Substitutions in a minibinder against an L,D-TPase catalytic domain-containing protein

The target was an L,D-TPase catalytic domain-containing protein from Alphaproteobacteria.

Target sequence: MRRTPPARLKTLRVLSRPADRARGWLIAGPLRIACALGPAGILRDKREGDGGTPAGRFEILWAYYRPERKRPVAGGVRHLPMARDQAWCEDPASGRYNRPIRLRAVGRPDANFVDRMWRDDALYDLTFVLDYNYRRRCKGRGSAIFFHLARPGLTPTAGCVAIAAADMRRLAPRLARGAHMWIG

Starting binder, the first template: DPVDFALEIARQRPEYFADPEDREAFIRLLRALEGDPARARYYAKQFFRLGLSDPAGRREFGRMVRRALRQ

The predicted pose of the binder on its target:
Amino acid sequence: MRRTPPARLKTLRVLSRPADRARGWLIAGPLRIACALGPAGILRDKREGDGGTPAGRFEILWAYYRPERKRPVAGGVRHLPMARDQAWCEDPASGRYNRPIRLRAVGRPDANFVDRMWRDDALYDLTFVLDYNYRRRCKGRGSAIFFHLARPGLTPTAGCVAIAAADMRRLAPRLARGAHMWIG
Amino acid sequence: DPVDFALEIARQRPEYFADPEDREAFIRLLRALEGDPARARYYAKQFFRLGLSDPAGRREFGRMVRRALRQ
Repeated sequence: MRRTPPARLKTLRVLSRPADRARGWLIAGPLRIACALGPAGILRDKREGDGGTPAGRFEILWAYYRPERKRPVAGGVRHLPMARDQAWCEDPASGRYNRPIRLRAVGRPDANFVDRMWRDDALYDLTFVLDYNYRRRCKGRGSAIFFHLARPGLTPTAGCVAIAAADMRRLAPRLARGAHMWIG
Repeated sequence: DPVDFALEIARQRPEYFADPEDREAFIRLLRALEGDPARARYYAKQFFRLGLSDPAGRREFGRMVRRALRQ
């Protein structure tokens, strides 16, 4: 009797719940995982600041992890150690819109238009970057859409997809190179 | 409209603010930014990111709003 190694997962499917649009189900092969979404739910025509999680098919580009918290980083998706000054540019007027930035490198960062990723909480301890509005940017259509850890009680995100840490520990090592998320 | 949605949540869910003065300040800020929709949307996004989180996030958001109103 031979065991087959667990299959790597190429596709995550995210569906909203009819009775609570800020919560959903993330389907990962045989796993059905509760997830948190933006308070506006899944939107086809997302814009910056609208509280929506974008509908569509998005590649998982890479992940950041907090190296001092000893997160497992096995799996097919590239993992990069998060720096203490890691941020994401959300300024639609910037040439760096919807791109990672390092706060010490930009000189005079506008604190009003960045997501500072080195948080005191655990939300970004492991954070997958989705390619929403990333490769070909439409300014103002939304930025900083991640797949990360959920708050207690699965309270809403600002538009990211979030799952509990225990679920992420089970899922993340199984993600294949080139994995993607179908939202909606 | 994303700003209108943030205002609706702010009106209906006062528990997302550290205190009532922060809620009123946020409503005033978004109305004062009617002529600057990009900035108004930025603060709506910060409300969703910080205000809908834990109590520390709510306090951080309140400080951010009060600082913005001084400008």

All structures and effects on binding were computational predictions, not measurements.

1. The Phe5→Tyr, Arg41→Tyr variant of the binder was predicted to lose affinity. In the template, Phe5 of helix 1 rested against target Pro39 and Ala40, while Arg41 of helix 3 only grazed target Glu48 and Gly49. The variant could not be placed reliably on the target. A hydroxyl may have suited the nonpolar patch poorly, but either substitution could have been responsible, and neither was kept.

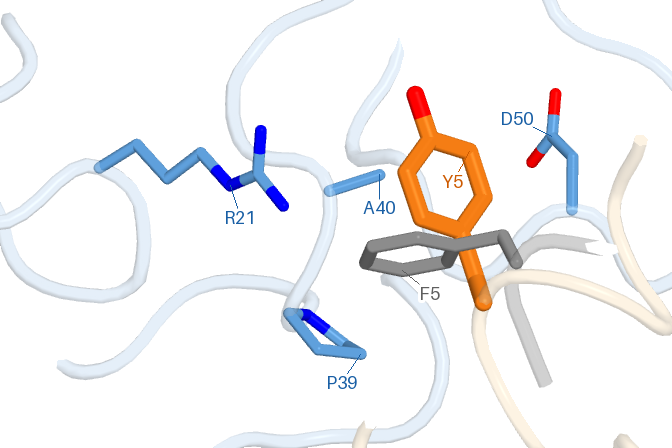
Binder Phe5→Tyr, with the old side chain gray, the new one orange, and target Arg21, Pro39, Ala40 and Asp50 blue. Each close-up shows one of several predicted models, with close polar atoms joined by dashes; only those that persist from model to model count as bonds in the text.

2. Carrying Tyr42→Arg and Arg49→Glu in helix 3, the binder was expected to bind far worse than the template. Tyr42 had lain against target Asn112 and Phe113, and Arg49 had formed salt bridges with target Glu90 and Asp115. No dependable complex emerged, and the pair was dropped. Repulsion between acids was a likely cause, though losing the aromatic ring may also have mattered.

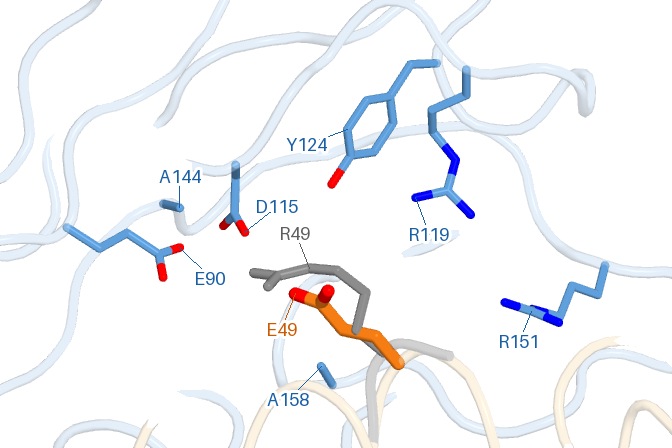
Binder Arg49→Glu near target Glu90, Asp115, Arg119 and Arg151.

3. Lys45→Ala with Leu52→Trp, both in helix 3, appeared highly detrimental to predicted binding. Lys45 had paired with target Glu48 and Glu90 and hydrogen-bonded to target Ser143, while Leu52 had touched target Pro39 and Pro156. Alanine cannot replace those polar bonds, and tryptophan may have crowded the prolines, but the variant's placement was too uncertain to tell. The template stayed.

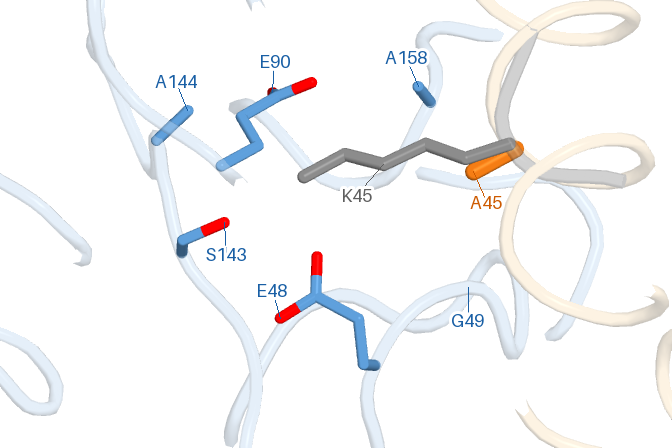
Binder Lys45→Ala beside target Glu48, Glu90 and Ser143.

4. For modelled binding to the target, Arg49→Met was very harmful and was discarded. Methionine is long and flexible like arginine but has no charge to pair with target Glu90 and Asp115. Although no trustworthy complex was obtained, this lone substitution suggested that the site needed arginine's charged tip as well as its reach.

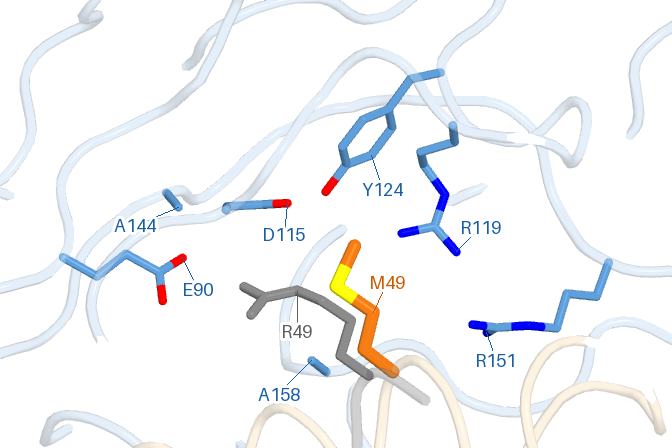
Binder Arg49→Met with target Glu90, Asp115, Tyr124 and Arg151.

5. Binding was computed for Arg49→Trp with Ser53→Glu, which together hurt it severely. Tryptophan put a bulky neutral ring in place of the partner of target Glu90 and Asp115. Ser53, in the loop after helix 3, had leaned on target Arg151. The new contacts could not be established, but losing the salt bridges plausibly contributed. Both substitutions were set aside.

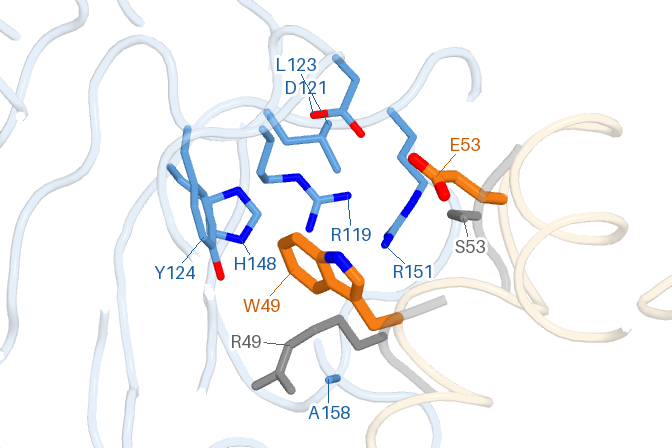
Binder Arg49→Trp and Ser53→Glu among target Arg119, Asp121, Tyr124 and Arg151.

6. The predicted outcome of Ile9→Tyr was a more stable complex. Ile9, in helix 1, had made no lasting contact, whereas tyrosine reached target Pro156. Aromatic rings sit well against proline, which may explain the gain. Elsewhere, the backbones of binder Phe48 and Leu52 gained hydrogen bonds to target Arg151, and that of Arg49 bonded to target Arg119. Binder Lys45 and Ser53 lost their packing against target Gly49 and Arg151, respectively. This variant became the template.

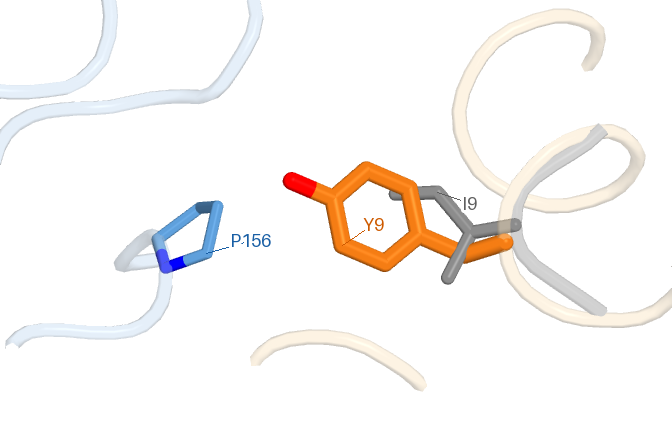
Binder Ile9→Tyr beside target Pro156, with the old binder laid onto the new pose.

7. The Tyr42→Phe, Phe48→Tyr variant gained predicted affinity. Without its hydroxyl, binder residue 42 kept its contact with target Phe113 but left Asn112. Binder residue 48, also in helix 3, stayed against target Pro39 and Ala158 and traded Pro156 for Gly51. Hydrogen bonds also appeared from binder Lys45 to target Ser143 and from the Leu52 backbone to target Thr155. The helix may have seated more snugly, though neither substitution could be credited alone. Both entered the template.

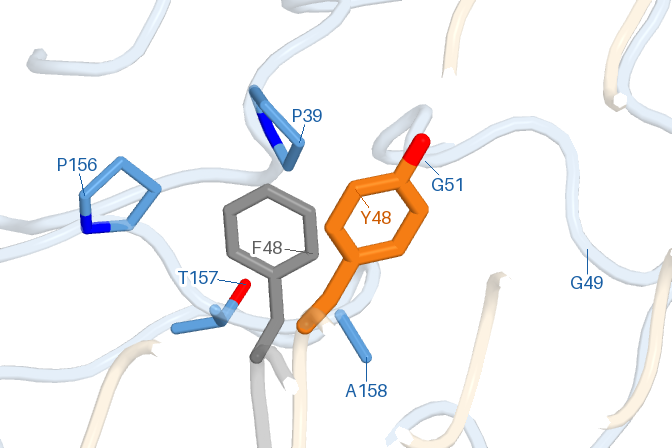
Binder Phe48→Tyr with target Pro39, Gly51, Pro156 and Ala158.

8. Carrying Lys45→Leu, the binder was predicted to bind far worse than the template. Leucine touched only target Gly49, giving up the salt bridges to Glu48 and Glu90 and the hydrogen bonds to Ser143. Binder Arg39 and Phe42 also came away from target Phe113, and binder Arg41 from target Glu48. The lysine's amino group probably anchored this stretch of helix 3, and Lys45 was retained.

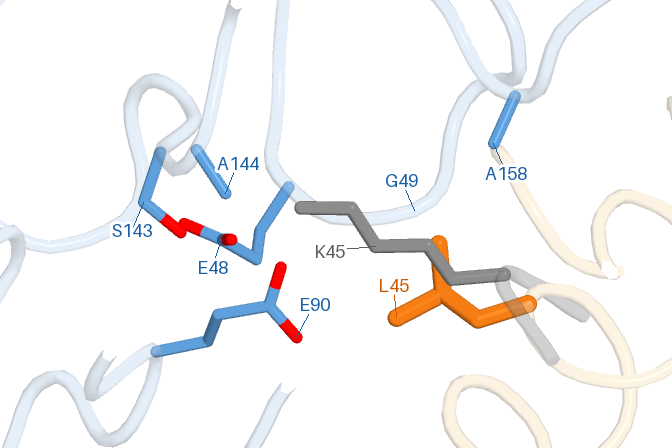
Binder Lys45→Leu near target Glu48, Gly49, Glu90 and Ser143.

9. Arg49→His with Asp54→Glu appeared detrimental to computed binding. His49 hydrogen-bonded to target Asp115 and touched Ala158 but lacked arginine's salt bridges. In the binder's loop, Asp54 had sat near the like charge of target Asp121, whereas Glu54 formed a salt bridge with target Arg151. That new pairing apparently failed to offset the loss at position 49, and neither substitution was kept.

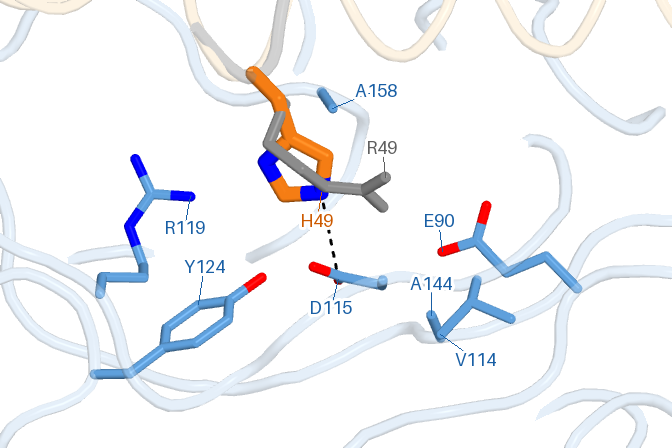
Binder Arg49→His with target Glu90, Asp115 and Ala158.

10. For predicted binding, Ser53→Glu on its own was harmful. The template's serine hydrogen-bonded to target Asp121 and touched Arg151. Glutamate lay against target Arg151 and Thr155 but lost that bond, and the backbone of binder Leu52 lost its bond to Thr155. A longer, acidic side chain may have fitted poorly so near target Asp121. The template was unchanged.

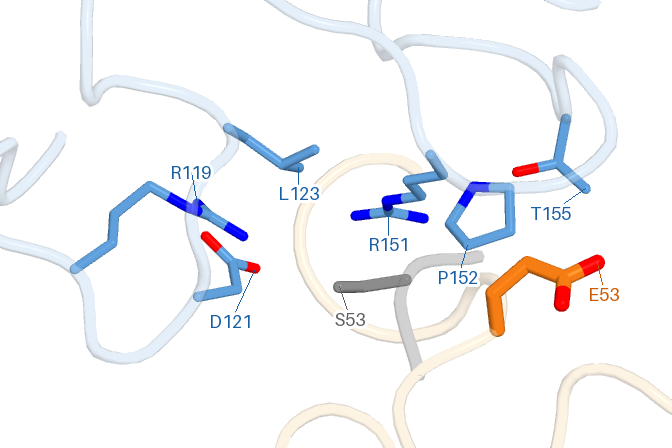
Binder Ser53→Glu beside target Asp121, Arg151 and Thr155.

11. Binding was modelled for Tyr48→Lys with Leu52→Asp, which weakened it greatly. Tyr48 had covered target Pro39, Gly51 and Ala158, and Leu52 had rested on target Pro156. The variant found no convincing position on the target and was dropped. Burying charges against this largely nonpolar surface was probably costly, though the two effects could not be separated.

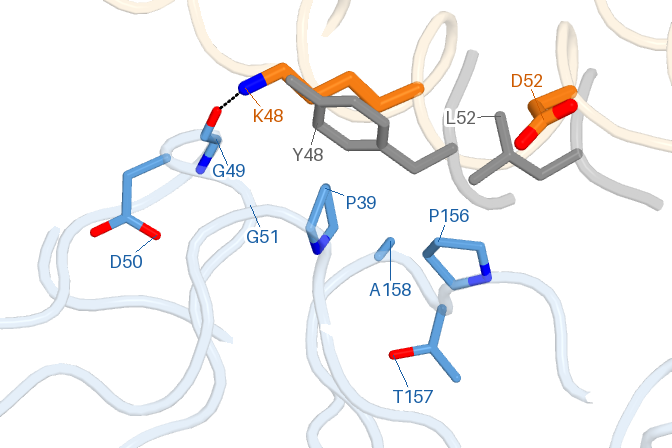
Binder Tyr48→Lys and Leu52→Asp with target Pro39, Gly51, Pro156 and Ala158.

12. The computed outcome of Ser53→Gly with Gly57→Ser was a stabilized complex. Gly53 gave up serine's hydrogen bond to target Asp121 and only brushed Arg151. In helix 4, Ser57 made glancing contact with target Asp121, where glycine had made no steady contact. These contacts did not explain the gain, although glycine may have eased the loop's turn. Both substitutions joined the template.

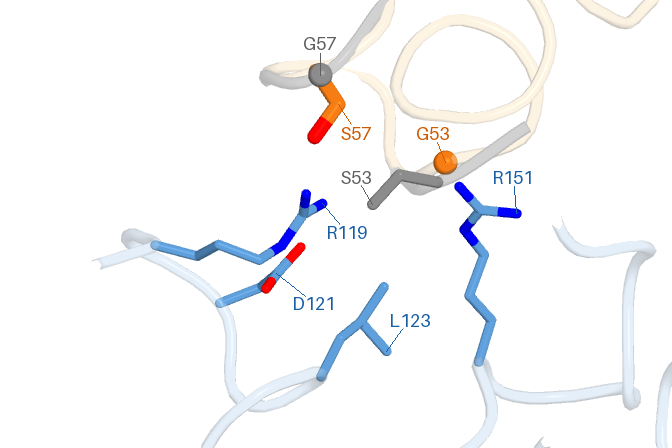
Binder Ser53→Gly and Gly57→Ser near target Arg119, Asp121, Leu123 and Arg151.

13. The Asp19→Ser, Phe47→Trp variant kept about the same predicted affinity. Neither binder position 19, in a loop, nor 47, in helix 3, engaged the target consistently before or after, which probably explained the tolerance. The pair was not carried forward.

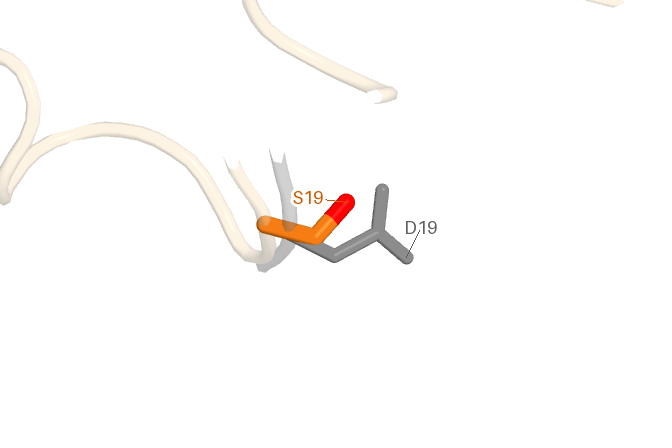
Binder Asp19→Ser, with no target residue close enough to be drawn.

14. Carrying Tyr43→Arg and Arg49→Glu, the binder was expected to bind much more weakly than the template. In helix 3, Tyr43 had no steady partner, while Arg43 hydrogen-bonded to target Asn112. Glu49 kept the backbone bond to target Arg151 but set a negative charge beside Glu90 and Asp115. Turning salt bridges into repulsion likely outweighed the new bond, and the template stayed.

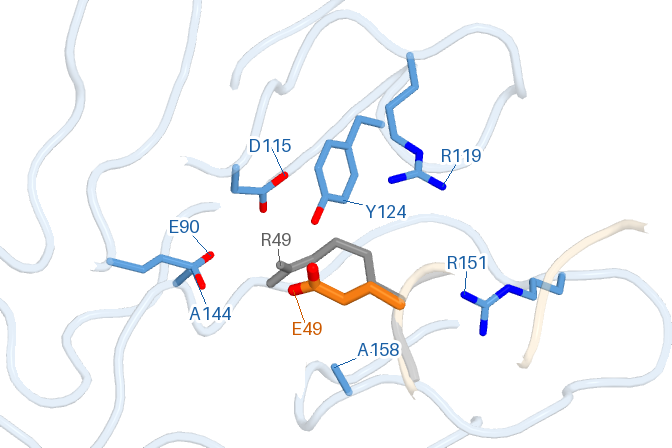
Binder Arg49→Glu among target Glu90, Asp115, Arg151 and Ala158.

15. Phe5→Val with Tyr43→Arg appeared strongly detrimental to modelled binding. The smaller valine still touched target Pro39 but no longer reached Ala40, and Arg43 only skimmed target Asn112. Other contacts shifted too: binder Tyr48 left target Gly51, while binder Tyr9 and Tyr16 picked up target Pro156 and Thr155, respectively. Losing the ring may have reseated helix 1, but Tyr43→Arg was never tested alone and could have shared the blame. Neither was kept.

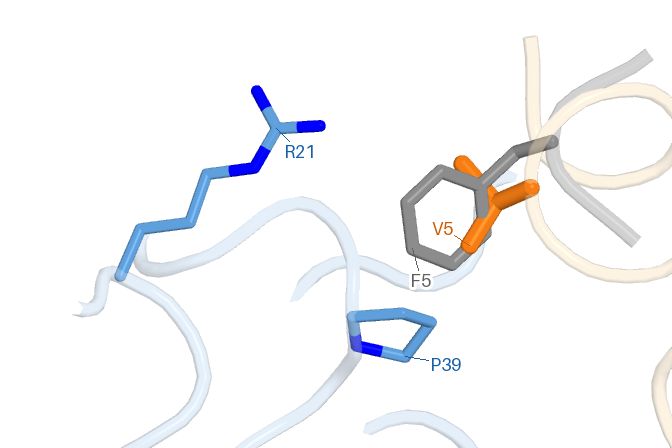
Binder Phe5→Val near target Arg21 and Pro39, with the old binder laid onto the new pose.

The best design came from trial 12 and carried Ile9→Tyr, Tyr42→Phe, Phe48→Tyr, Ser53→Gly and Gly57→Ser. It was predicted to bind far better than the starting binder, with a confidently modelled interface.

Final binder: DPVDFALEYARQRPEYFADPEDREAFIRLLRALEGDPARARFYAKQFYRLGLGDPASRREFGRMVRRALRQ

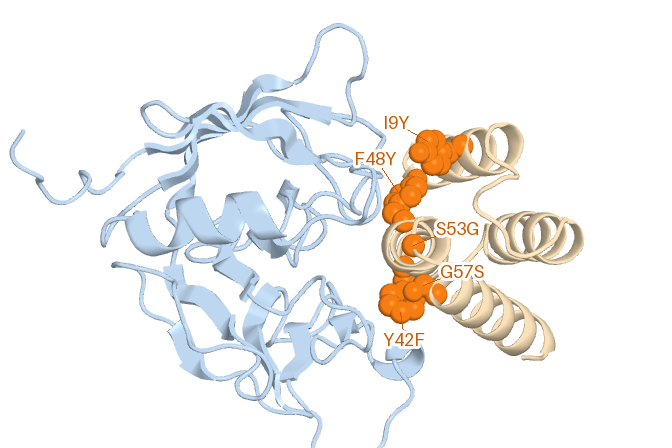
The final complex, with the target pale blue, the binder pale orange and the side chains that differ from the start as orange spheres.

Against this target, the predictions favored two positive anchors on binder helix 3: Lys45 for target Glu48, Glu90 and Ser143, and Arg49 for target Glu90 and Asp115. Around them, they favored aromatic and nonpolar side chains, with Phe42 on target Phe113, Tyr48 on target Pro39, Gly51 and Ala158, and Leu52 on target Pro156. Helix 1 added the rings of Phe5 and Tyr9, both against target Pro39 in the final complex. In the binder's loop, position 53 did best when small, as glycine paired with Ser57. The predictions argued against replacing either anchor or putting glutamate at 53 and, on the evidence of paired substitutions only, against altering Phe5 or placing charges at 48 and 52.